User: Ribosome-binding factor A from Thermosulfidibacter takaii sets a nanobody a mixed chemical problem: oily side chains and exposed strand backbone sit beside a helix studded with acids and bases. A binder has to bury grease without stranding charge. These are the sequences, numbered sequentially along each chain.

Target, ribosome-binding factor A: MMKGYKRTDRLAELIREEIADILISGSVKDLDIGFVTITRVKVSADLSFADVYFSVLDGSWDYTKQQLEMHRVEIQSYIGRDLRLKRLPKLRFFEDRSLEHVERIETLLKRIKDEEECS

Starting nanobody: QVQLQESGGGLVQAGGSLRLSCAASERNGRIYVAGWFRQAPGREREFLAQIRLKNGSTYYAESVKDRTTISRDNAKNTVYLEMNNLNADDTGIYFCAALVITPYRSKRQHFYWGQGTQVTVSS

A model of the two together, with the target as the first chain:
Amino acid sequence: MMKGYKRTDRLAELIREEIADILISGSVKDLDIGFVTITRVKVSADLSFADVYFSVLDGSWDYTKQQLEMHRVEIQSYIGRDLRLKRLPKLRFFEDRSLEHVERIETLLKRIKDEEECS
Amino acid sequence: QVQLQESGGGLVQAGGSLRLSCAASERNGRIYVAGWFRQAPGREREFLAQIRLKNGSTYYAESVKDRTTISRDNAKNTVYLEMNNLNADDTGIYFCAALVITPYRSKRQHFYWGQGTQVTVSS
């Protein structure tokens, strides 16, 4: 087990929590997003990058990514201040469509079950 | 846990209006965003409207924004969807959704869905 994973895993979870709080709180006033969740964060071993994975409920994948990228510097500023980081990884935003797929399967199974109850 | 219960669906005449309700029970989390989606047969689930419960700001899908209103009654813990000038394309199952943050450990964000309520628009 590599020792660096444990340190970057802790930072990744702190960044995930902080981004989630920033998005929910409305701290970034011009950020136009709706149903967005931050599913995971991965911090590179050299701490240069934090890969932020997000999921949307409303299907606004491209728009949401654009909004997050447009406000990246402000989001990074809040993270750096709140976590008191000397060196803040640069955020990179990626879609995580795995939750969408899971939710669609569960929705389909629920409909099948509801139709069976009518029989 | 958060449970969402929709009501107000049914048969509606073309040109008419609908008013859906979504009552939320909130035990171990706080709802931050609530909204409405719909799904027509054979189509993907479509976003309609959302409301941020902290400040009341609203956002609407472009296709319906001129005839749709989302609102809230915090005392009843209920979110409403009103839609006017209905047509056959509005037929589908309407779902309430919520974004919840749990208060413990990692402050995870969770999406919750209601069971859905059928709206059928007839001529």
């Amino acid at each position: 087990m590599m020792k660096g994973y444990k340190r970057t895993d802790r930072l990744a979870e702190l960044i995930r929590e902080e981004i989630a709080d920033i998005l929910i709180s409305g701290s970034v006033k011009d950020l136009d997003i709706g149903f967005v969740t931050i599913t995971r964060v991965k911090v590179s071993a050299d701490l240069s990058f934090a890969d932020v994975y997000f999921s949307v409920l409303d299907g606004s994948w491209d728009y949401t990514k654009q909004q997050l990228e447009m406000h990246r510097v402000e989001i990074q500023s809040y993270i750096g201040r709140d976590l008191r980081l000397k060196r803040l990884p640069k955020l990179r935003f990626f879609e995580d469509r795995s939750l969408e797929h899971v939710e669609r399967i569960e929705t389909l199974l629920k409909r099948i079950k509801d139709e069976e109850e009518c029989s | 846990q958060v449970q969402l219960q929709e009501s107000g669906g049914g048969l509606v005449q073309a040109g008419g209006s609908l008013r859906l309700s979504c009552a939320a029970s909130e035990r171990n989390g706080r709802i931050y965003v609530a909204g409405w989606f719909r799904q027509a047969p054979g189509r993907e689930r479509e976003f309609l409207a959302q409301i941020r419960l902290k400040n009341g700001s609203t956002y609407y899908a472009e296709s319906v924004k001129d005839r749709t209103t989302i609102s809230r009654d915090n005392a009843k813990n209920t979110v409403y969807l009103e839609m006017n000038n209905l047509n056959a394309d509005d037929t589908g199952i309407y779902f309430c959704a919520a974004l919840v943050i749990t208060p413990y450990r990692s402050k995870r964000q969770h999406f919750y869905w209601g069971q859905g309520t059928q709206v059928t628009v007839s001529s």

Advisor: Everything said here about structure and binding is computed; none of it has been measured in a laboratory. The starting sequence is the first working design, and a variant replaces it only if it is predicted to bind better.

User: Take p.Tyr32Phe + p.Val33Thr + p.Arg105Lys + p.Lys107Pro. In CDR1, Tyr32 lies against the target's Ile24 and Val33 against its Phe35. In CDR3, Arg105 only grazes the target's Glu17, while Lys107 forms a salt bridge with its Asp21. Would this be a predicted gain or a loss for binding?

Advisor: A predicted loss. The model finds no trustworthy placement, so the new contacts can't be read. One plausible factor is that proline has no charge to offer Asp21, but four substitutions arrive together and none can be singled out. The working design stays as it is.

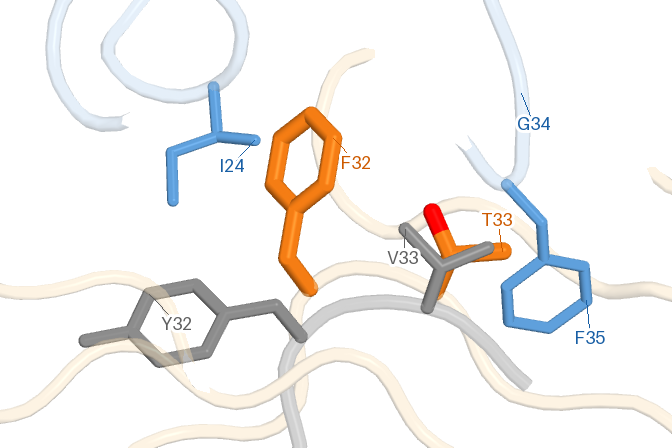
The binder's p.Tyr32Phe and p.Val33Thr near the target's Ile24, Gly34 and Phe35, with old side chains gray, new ones orange and target residues blue. Throughout, dashed lines are the polar contacts of just the one model drawn; the description keeps to bonds found in a majority of the models.

User: Is p.Ala34Gly + p.Gly35Asn + p.Ile101Phe + p.Lys107Arg a predicted upgrade? Ala34 and Gly35 in CDR1 sit at the edge of the target's Phe35, Ile101 in CDR3 lies on its Ile24, and Lys107 pairs with its Asp21.

Advisor: No, a large predicted downgrade. Again there is no reliable pose to read. Position 107 keeps its positive charge, so losing that isn't the explanation. Asn35 may be part of it, since it puts a polar side chain where glycine has none, but the substitutions are not separated. None is kept.

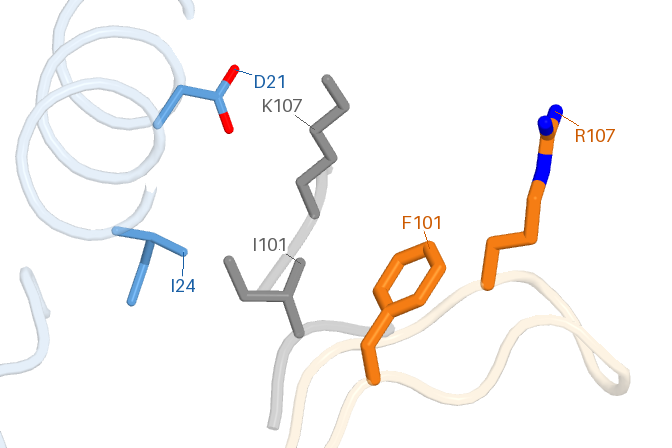
The binder's p.Ile101Phe and p.Lys107Arg laid onto the earlier design's pose, with the target's Asp21 and Ile24.

User: Does p.Lys54Ile + p.Ser57Lys + p.Tyr104Gly + p.Lys107Arg reduce the binder's predicted affinity? In CDR2, Lys54 just reaches the target's Ser25 and Ser57 has no steady contact. In CDR3, Tyr104 has none either, and Lys107 holds the target's Asp21.

Advisor: No, predicted affinity seems to increase. Ile54 now rests on Ser25, and Lys57 forms a salt bridge with the target's Asp32. Arg107 keeps the bridge to Asp21 and adds a hydrogen bond from its own backbone to the target's Arg16. Gly104 touches nothing. Elsewhere, Ser106 loses its backbone bond to Arg16 and Gln109 its bond to Thr37. The new pairing of opposite charges at Asp32 probably helps, though the credit can't be divided. All four substitutions enter the working design.

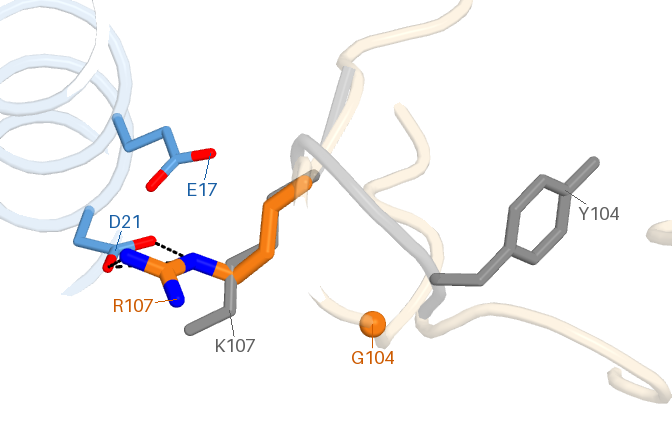
The binder's p.Tyr104Gly and p.Lys107Arg beside the target's Glu17 and Asp21.

User: Does p.Ile101Leu + p.Ser106Gly weaken or strengthen predicted binding? Both are in CDR3: Ile101 sits on the target's Ile24, and Ser106 now hydrogen-bonds to its Glu13.

Advisor: It strengthens it, by prediction. Leu101 stays on Ile24, and Gly106 makes a backbone hydrogen bond to the target's Glu17 in place of the serine's bond to Glu13. Framework Phe37 loses its contact with the target's Asp58. Leucine probably suits Ile24 because it is just as oily as isoleucine, but that doesn't show which substitution brings the gain. Both are carried forward.

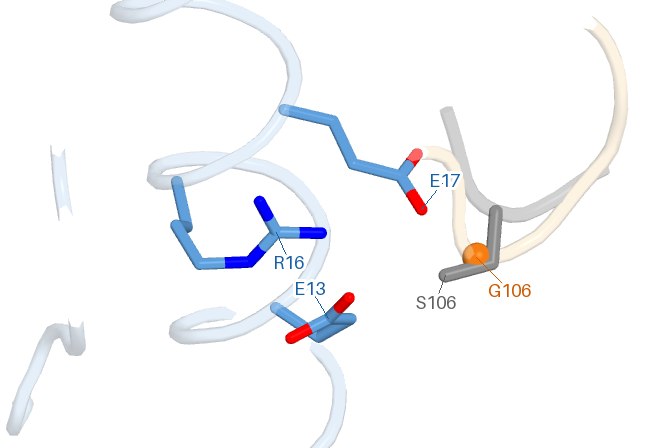
The binder's p.Ser106Gly near the target's Glu13, Arg16 and Glu17.

User: Could you say whether p.Val100Ala is predicted to be a favourable change? Val100 is in CDR3 but has no steady contact with the target.

Advisor: Neutral, by prediction. Ala100 has no steady contact either, which probably explains the flat result. Two contacts appear elsewhere without a visible benefit: Arg45 pairs with the target's Glu103, and the Arg52 side chain bonds to the backbone of its Ile33. Val100 remains.

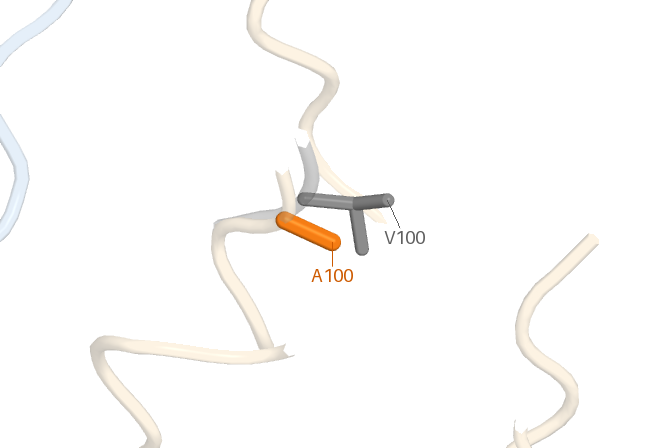
The binder's p.Val100Ala, with no target residue close enough to be drawn.

User: Would p.Lys57Thr be a predicted gain or a loss? Lys57 is the CDR2 residue in a salt bridge with the target's Asp32.

Advisor: A predicted loss. Thr57 makes no steady contact, although Phe37 regains the target's Asp58. Threonine is neutral and can't pair with an acid, which is the likely reason. This substitution stands alone, so the drop belongs to position 57. Lys57 stays.

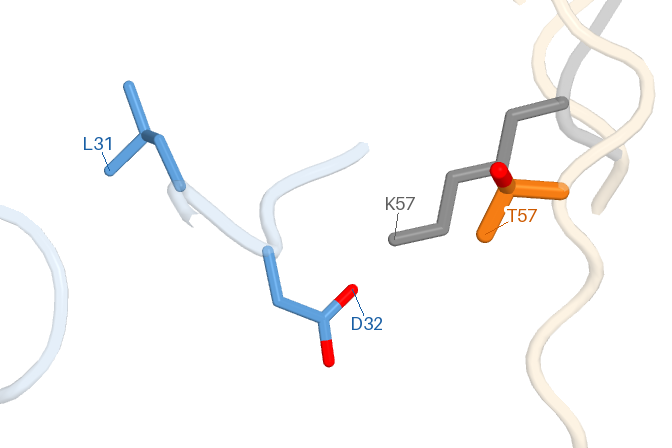
The binder's p.Lys57Thr beside the target's Leu31 and Asp32.

User: Is p.Gly35Glu + p.Leu99Phe + p.Leu101Arg + p.Phe111Val a predicted upgrade? Gly35 grazes the target's Phe35. In CDR3, Leu99 lies on that same Phe35, Leu101 on Ile24, and Phe111 across Phe35, Thr37 and Leu57.

Advisor: No, a large predicted downgrade, with no dependable pose. Glu35 and Arg101 both bring charge towards oily target residues, a likely source of trouble. The bundle still can't say which substitution does the harm, or whether all of them do. The working design is unchanged.

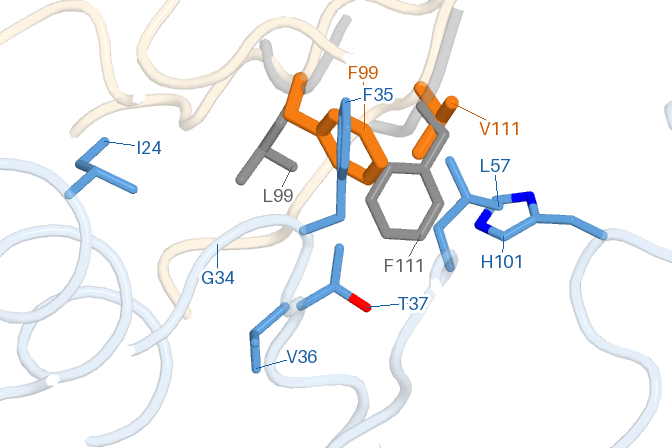
The binder's p.Leu99Phe and p.Phe111Val laid onto the earlier design's pose, near the target's Phe35, Thr37 and Leu57.

User: Does p.Tyr32Met + p.Val33Leu reduce predicted affinity? These CDR1 residues cover the target's Ile24 (Tyr32) and its Gly34 and Phe35 (Val33).

Advisor: Yes, predicted affinity seems to fall a long way. Yet Met32 and Leu33 touch the same target residues as before. Nearby, Gln50 lets go of Phe35, Ile54 leaves Ser25, and the Arg52 side chain swaps the backbone of Leu31 for that of Ile33. Those shifts hardly account for so large a drop, so the cause stays open. Tyr32 and Val33 are retained.

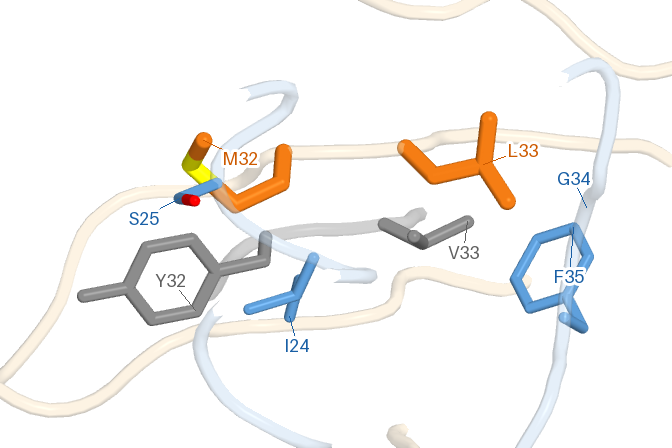
The binder's p.Tyr32Met and p.Val33Leu against the target's Ile24, Ser25, Gly34 and Phe35.

User: Does p.Tyr59Lys weaken or strengthen predicted binding? Tyr59, in CDR2, rests on the target's Asp32 and hydrogen-bonds to it.

Advisor: Neither; the prediction is steady. Lys59 comes only marginally near Asp32 and Tyr63. Lys57 loses its salt bridge with Asp32, Ile54 leaves Ser25, and Arg52 gives up the backbone of Leu31. In exchange, Arg52 bonds to the backbones of Ile24 and Ile33, and Phe37 meets Asp58. Gains and losses may simply offset each other. Tyr59 stays.

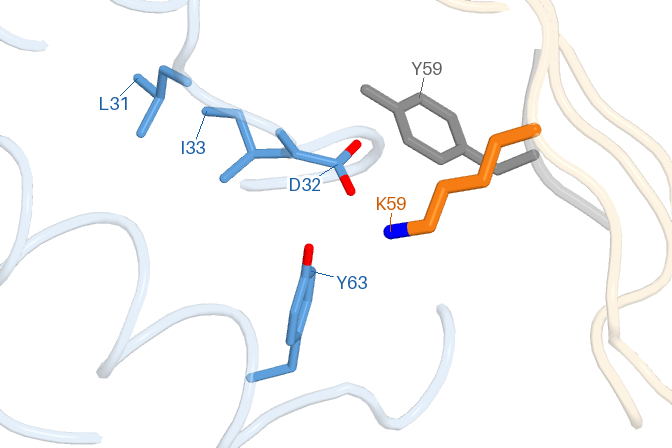
The binder's p.Tyr59Lys near the target's Leu31, Asp32, Ile33 and Tyr63.

User: Could you say whether p.Phe111Val, on its own, is predicted to be favourable? Phe111 is the CDR3 residue spread over the target's Phe35, Thr37 and Leu57.

Advisor: Favourable, by prediction. Val111 keeps only Leu57, so the contact list shrinks while the predicted binding improves, and the contacts don't explain why. Because the substitution is alone, the gain is its own. Val111 joins the working design.

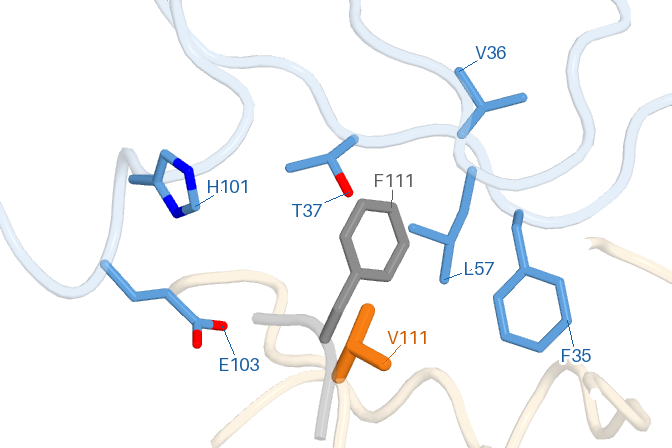
The binder's p.Phe111Val near the target's Phe35, Thr37 and Leu57.

User: Would p.Arg52Tyr be a predicted gain or a loss? Arg52, in CDR2, uses its side chain to hydrogen-bond to the backbones of the target's Leu23 and Leu31.

Advisor: A large predicted loss. Tyr52 keeps the bond to Leu23's backbone and covers Ile24, Ser25 and Gly26, but Leu31 is dropped and the whole pose shifts. Val33 moves from Gly34 to Ile24. Gln50 trades its bond to Asp58 for one to the backbone of Ile33, and Asn55 gains one to the backbone of Ser25. Tyrosine has fewer hydrogen-bonding groups than arginine, which may be why the new contacts don't compensate. Arg52 stays.

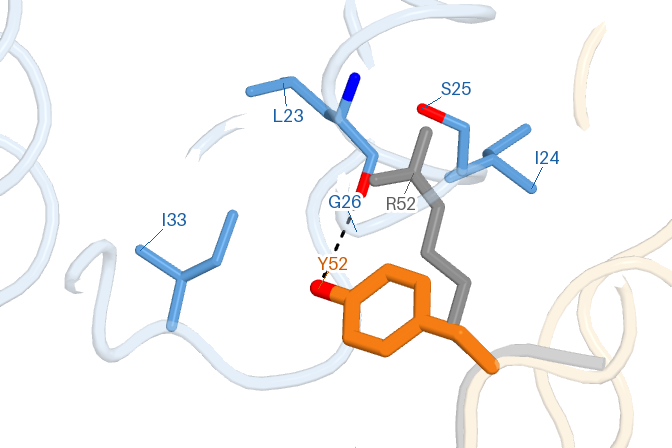
The binder's p.Arg52Tyr, with the old binder laid onto the new pose, near the target's Leu23, Ile24, Ser25 and Gly26.

User: Is p.Ala34Phe + p.Arg52Leu + p.Ile54Pro + p.Gly106Leu a predicted upgrade? Ala34 skims the target's Phe35, Arg52 holds the two backbones, Ile54 rests on Ser25, and Gly106 makes its backbone bond to Glu17.

Advisor: No, a large predicted downgrade, and no pose is reliable enough to interpret. Leucine's side chain can't hydrogen-bond, so losing Arg52 is a reasonable suspect, but the other three are not cleared. Nothing is adopted.

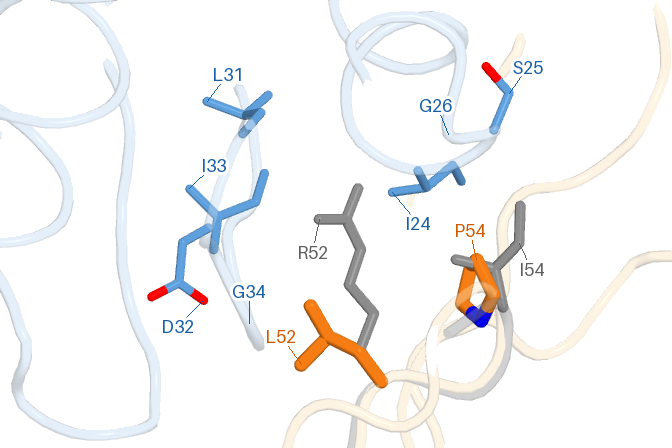
The binder's p.Arg52Leu and p.Ile54Pro laid onto the earlier design's pose, near the target's Ile24, Ser25, Leu31 and Asp32.

User: Does p.Ala34Met + p.His110Ser reduce predicted affinity? Ala34 skims the target's Phe35, and His110, in CDR3, has no steady contact.

Advisor: No, predicted affinity seems steady. Met34 still only skims Phe35 and Ser110 touches nothing, which fits the flat result. The working design keeps Ala34 and His110.

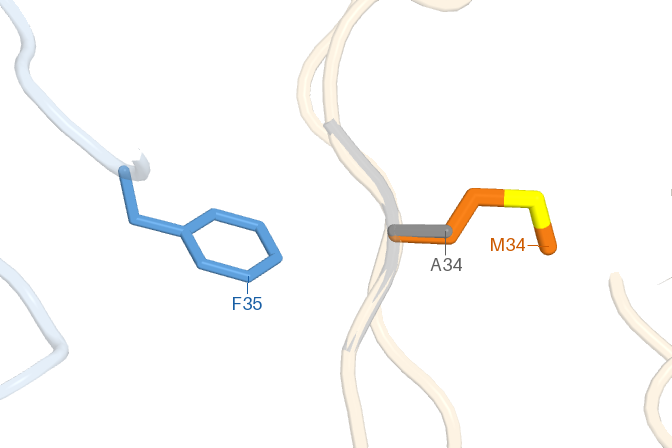
The binder's p.Ala34Met, with the old binder laid onto the new pose, beside the target's Phe35.

User: Does p.Asn55Asp + p.Gly56Asp weaken or strengthen predicted binding? Neither CDR2 residue has a steady target contact.

Advisor: Neither; it's predicted to hold steady. The two aspartates make no steady contact, so their added negative charge probably has little to act on. Arg52 exchanges the backbone of Leu23 for that of Ile33. Asn55 and Gly56 remain.

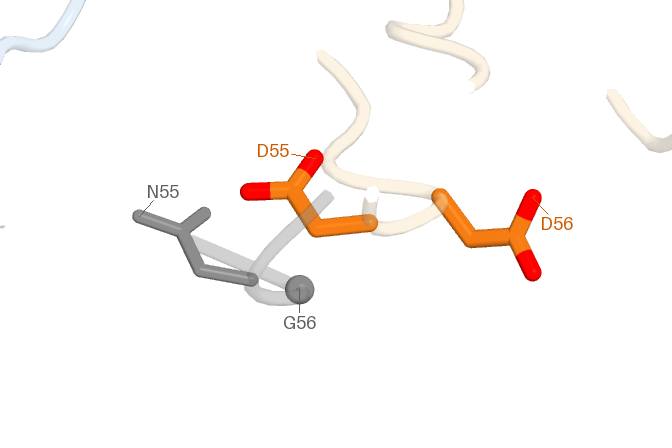
The binder's p.Asn55Asp and p.Gly56Asp, with no target residue close enough to be drawn.

User: Could you say whether p.Gly35Val + p.Leu101Tyr + p.Gly106Tyr + p.Gln109Tyr is predicted to be favourable? Gly35 skims the target's Phe35, Leu101 covers Asp21 and Ile24, and Gly106 bonds through its backbone to Glu17. Gln109 rests on Ala20 and Thr37, while its side chain bonds to the backbones of Val36 and Ile38.

Advisor: Unfavourable, by a large predicted margin, and without a dependable pose. Tyrosine lacks glutamine's amide, so Tyr109 probably can't replace both backbone bonds. The four substitutions are not separated, and the working design stands.

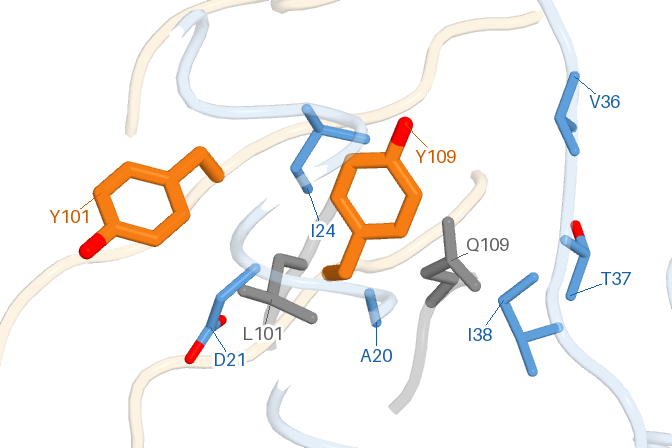
The binder's p.Leu101Tyr and p.Gln109Tyr laid onto the earlier design's pose, near the target's Asp21, Ile24, Val36 and Ile38.

User: Which design is the overall best, then?

Advisor: The one carrying p.Lys54Ile + p.Ser57Lys + p.Ile101Leu + p.Tyr104Gly + p.Ser106Gly + p.Lys107Arg + p.Phe111Val. It is predicted to bind far better than the start, with moderate confidence in the modelled interface.

Final nanobody: QVQLQESGGGLVQAGGSLRLSCAASERNGRIYVAGWFRQAPGREREFLAQIRLINGKTYYAESVKDRTTISRDNAKNTVYLEMNNLNADDTGIYFCAALVLTPGRGRRQHVYWGQGTQVTVSS

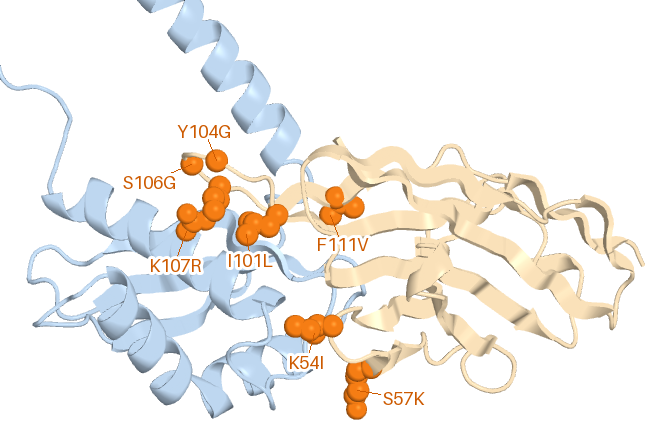
The whole final complex, with the target pale blue, the binder pale orange and the side chains that differ from the start as orange spheres.

User: What does this target want from a binder?

Advisor: The predictions favor oily side chains around the target's Ile24 and Phe35: Leu101 on the first, Val33 and Leu99 on the second, with aromatic Tyr32 also on Ile24. Phenylalanine, arginine and tyrosine at 101 appear only in bundles that fall far, so avoiding them is sensible but unproven.

The clearest single lessons are at 52, 57 and 111. Arg52 should stay, since tyrosine alone costs a great deal. Lys57 is preferred to threonine, though its salt bridge with Asp32 also vanishes in the steady Tyr59 variant, so that bridge can't be the whole story. Valine beats phenylalanine at 111, for reasons the contacts don't show.

A positive residue at 107 suits the target's Asp21, and Gln109 suits the strand backbone, but the evidence against proline and tyrosine there comes from bundles. Likewise, it looks wise to keep glycine at 35 and 106 and to avoid proline at 54. Positions 55, 56, 59, 100 and 110 tolerate the changes tried, so they offer freedom rather than binding strength in these predictions.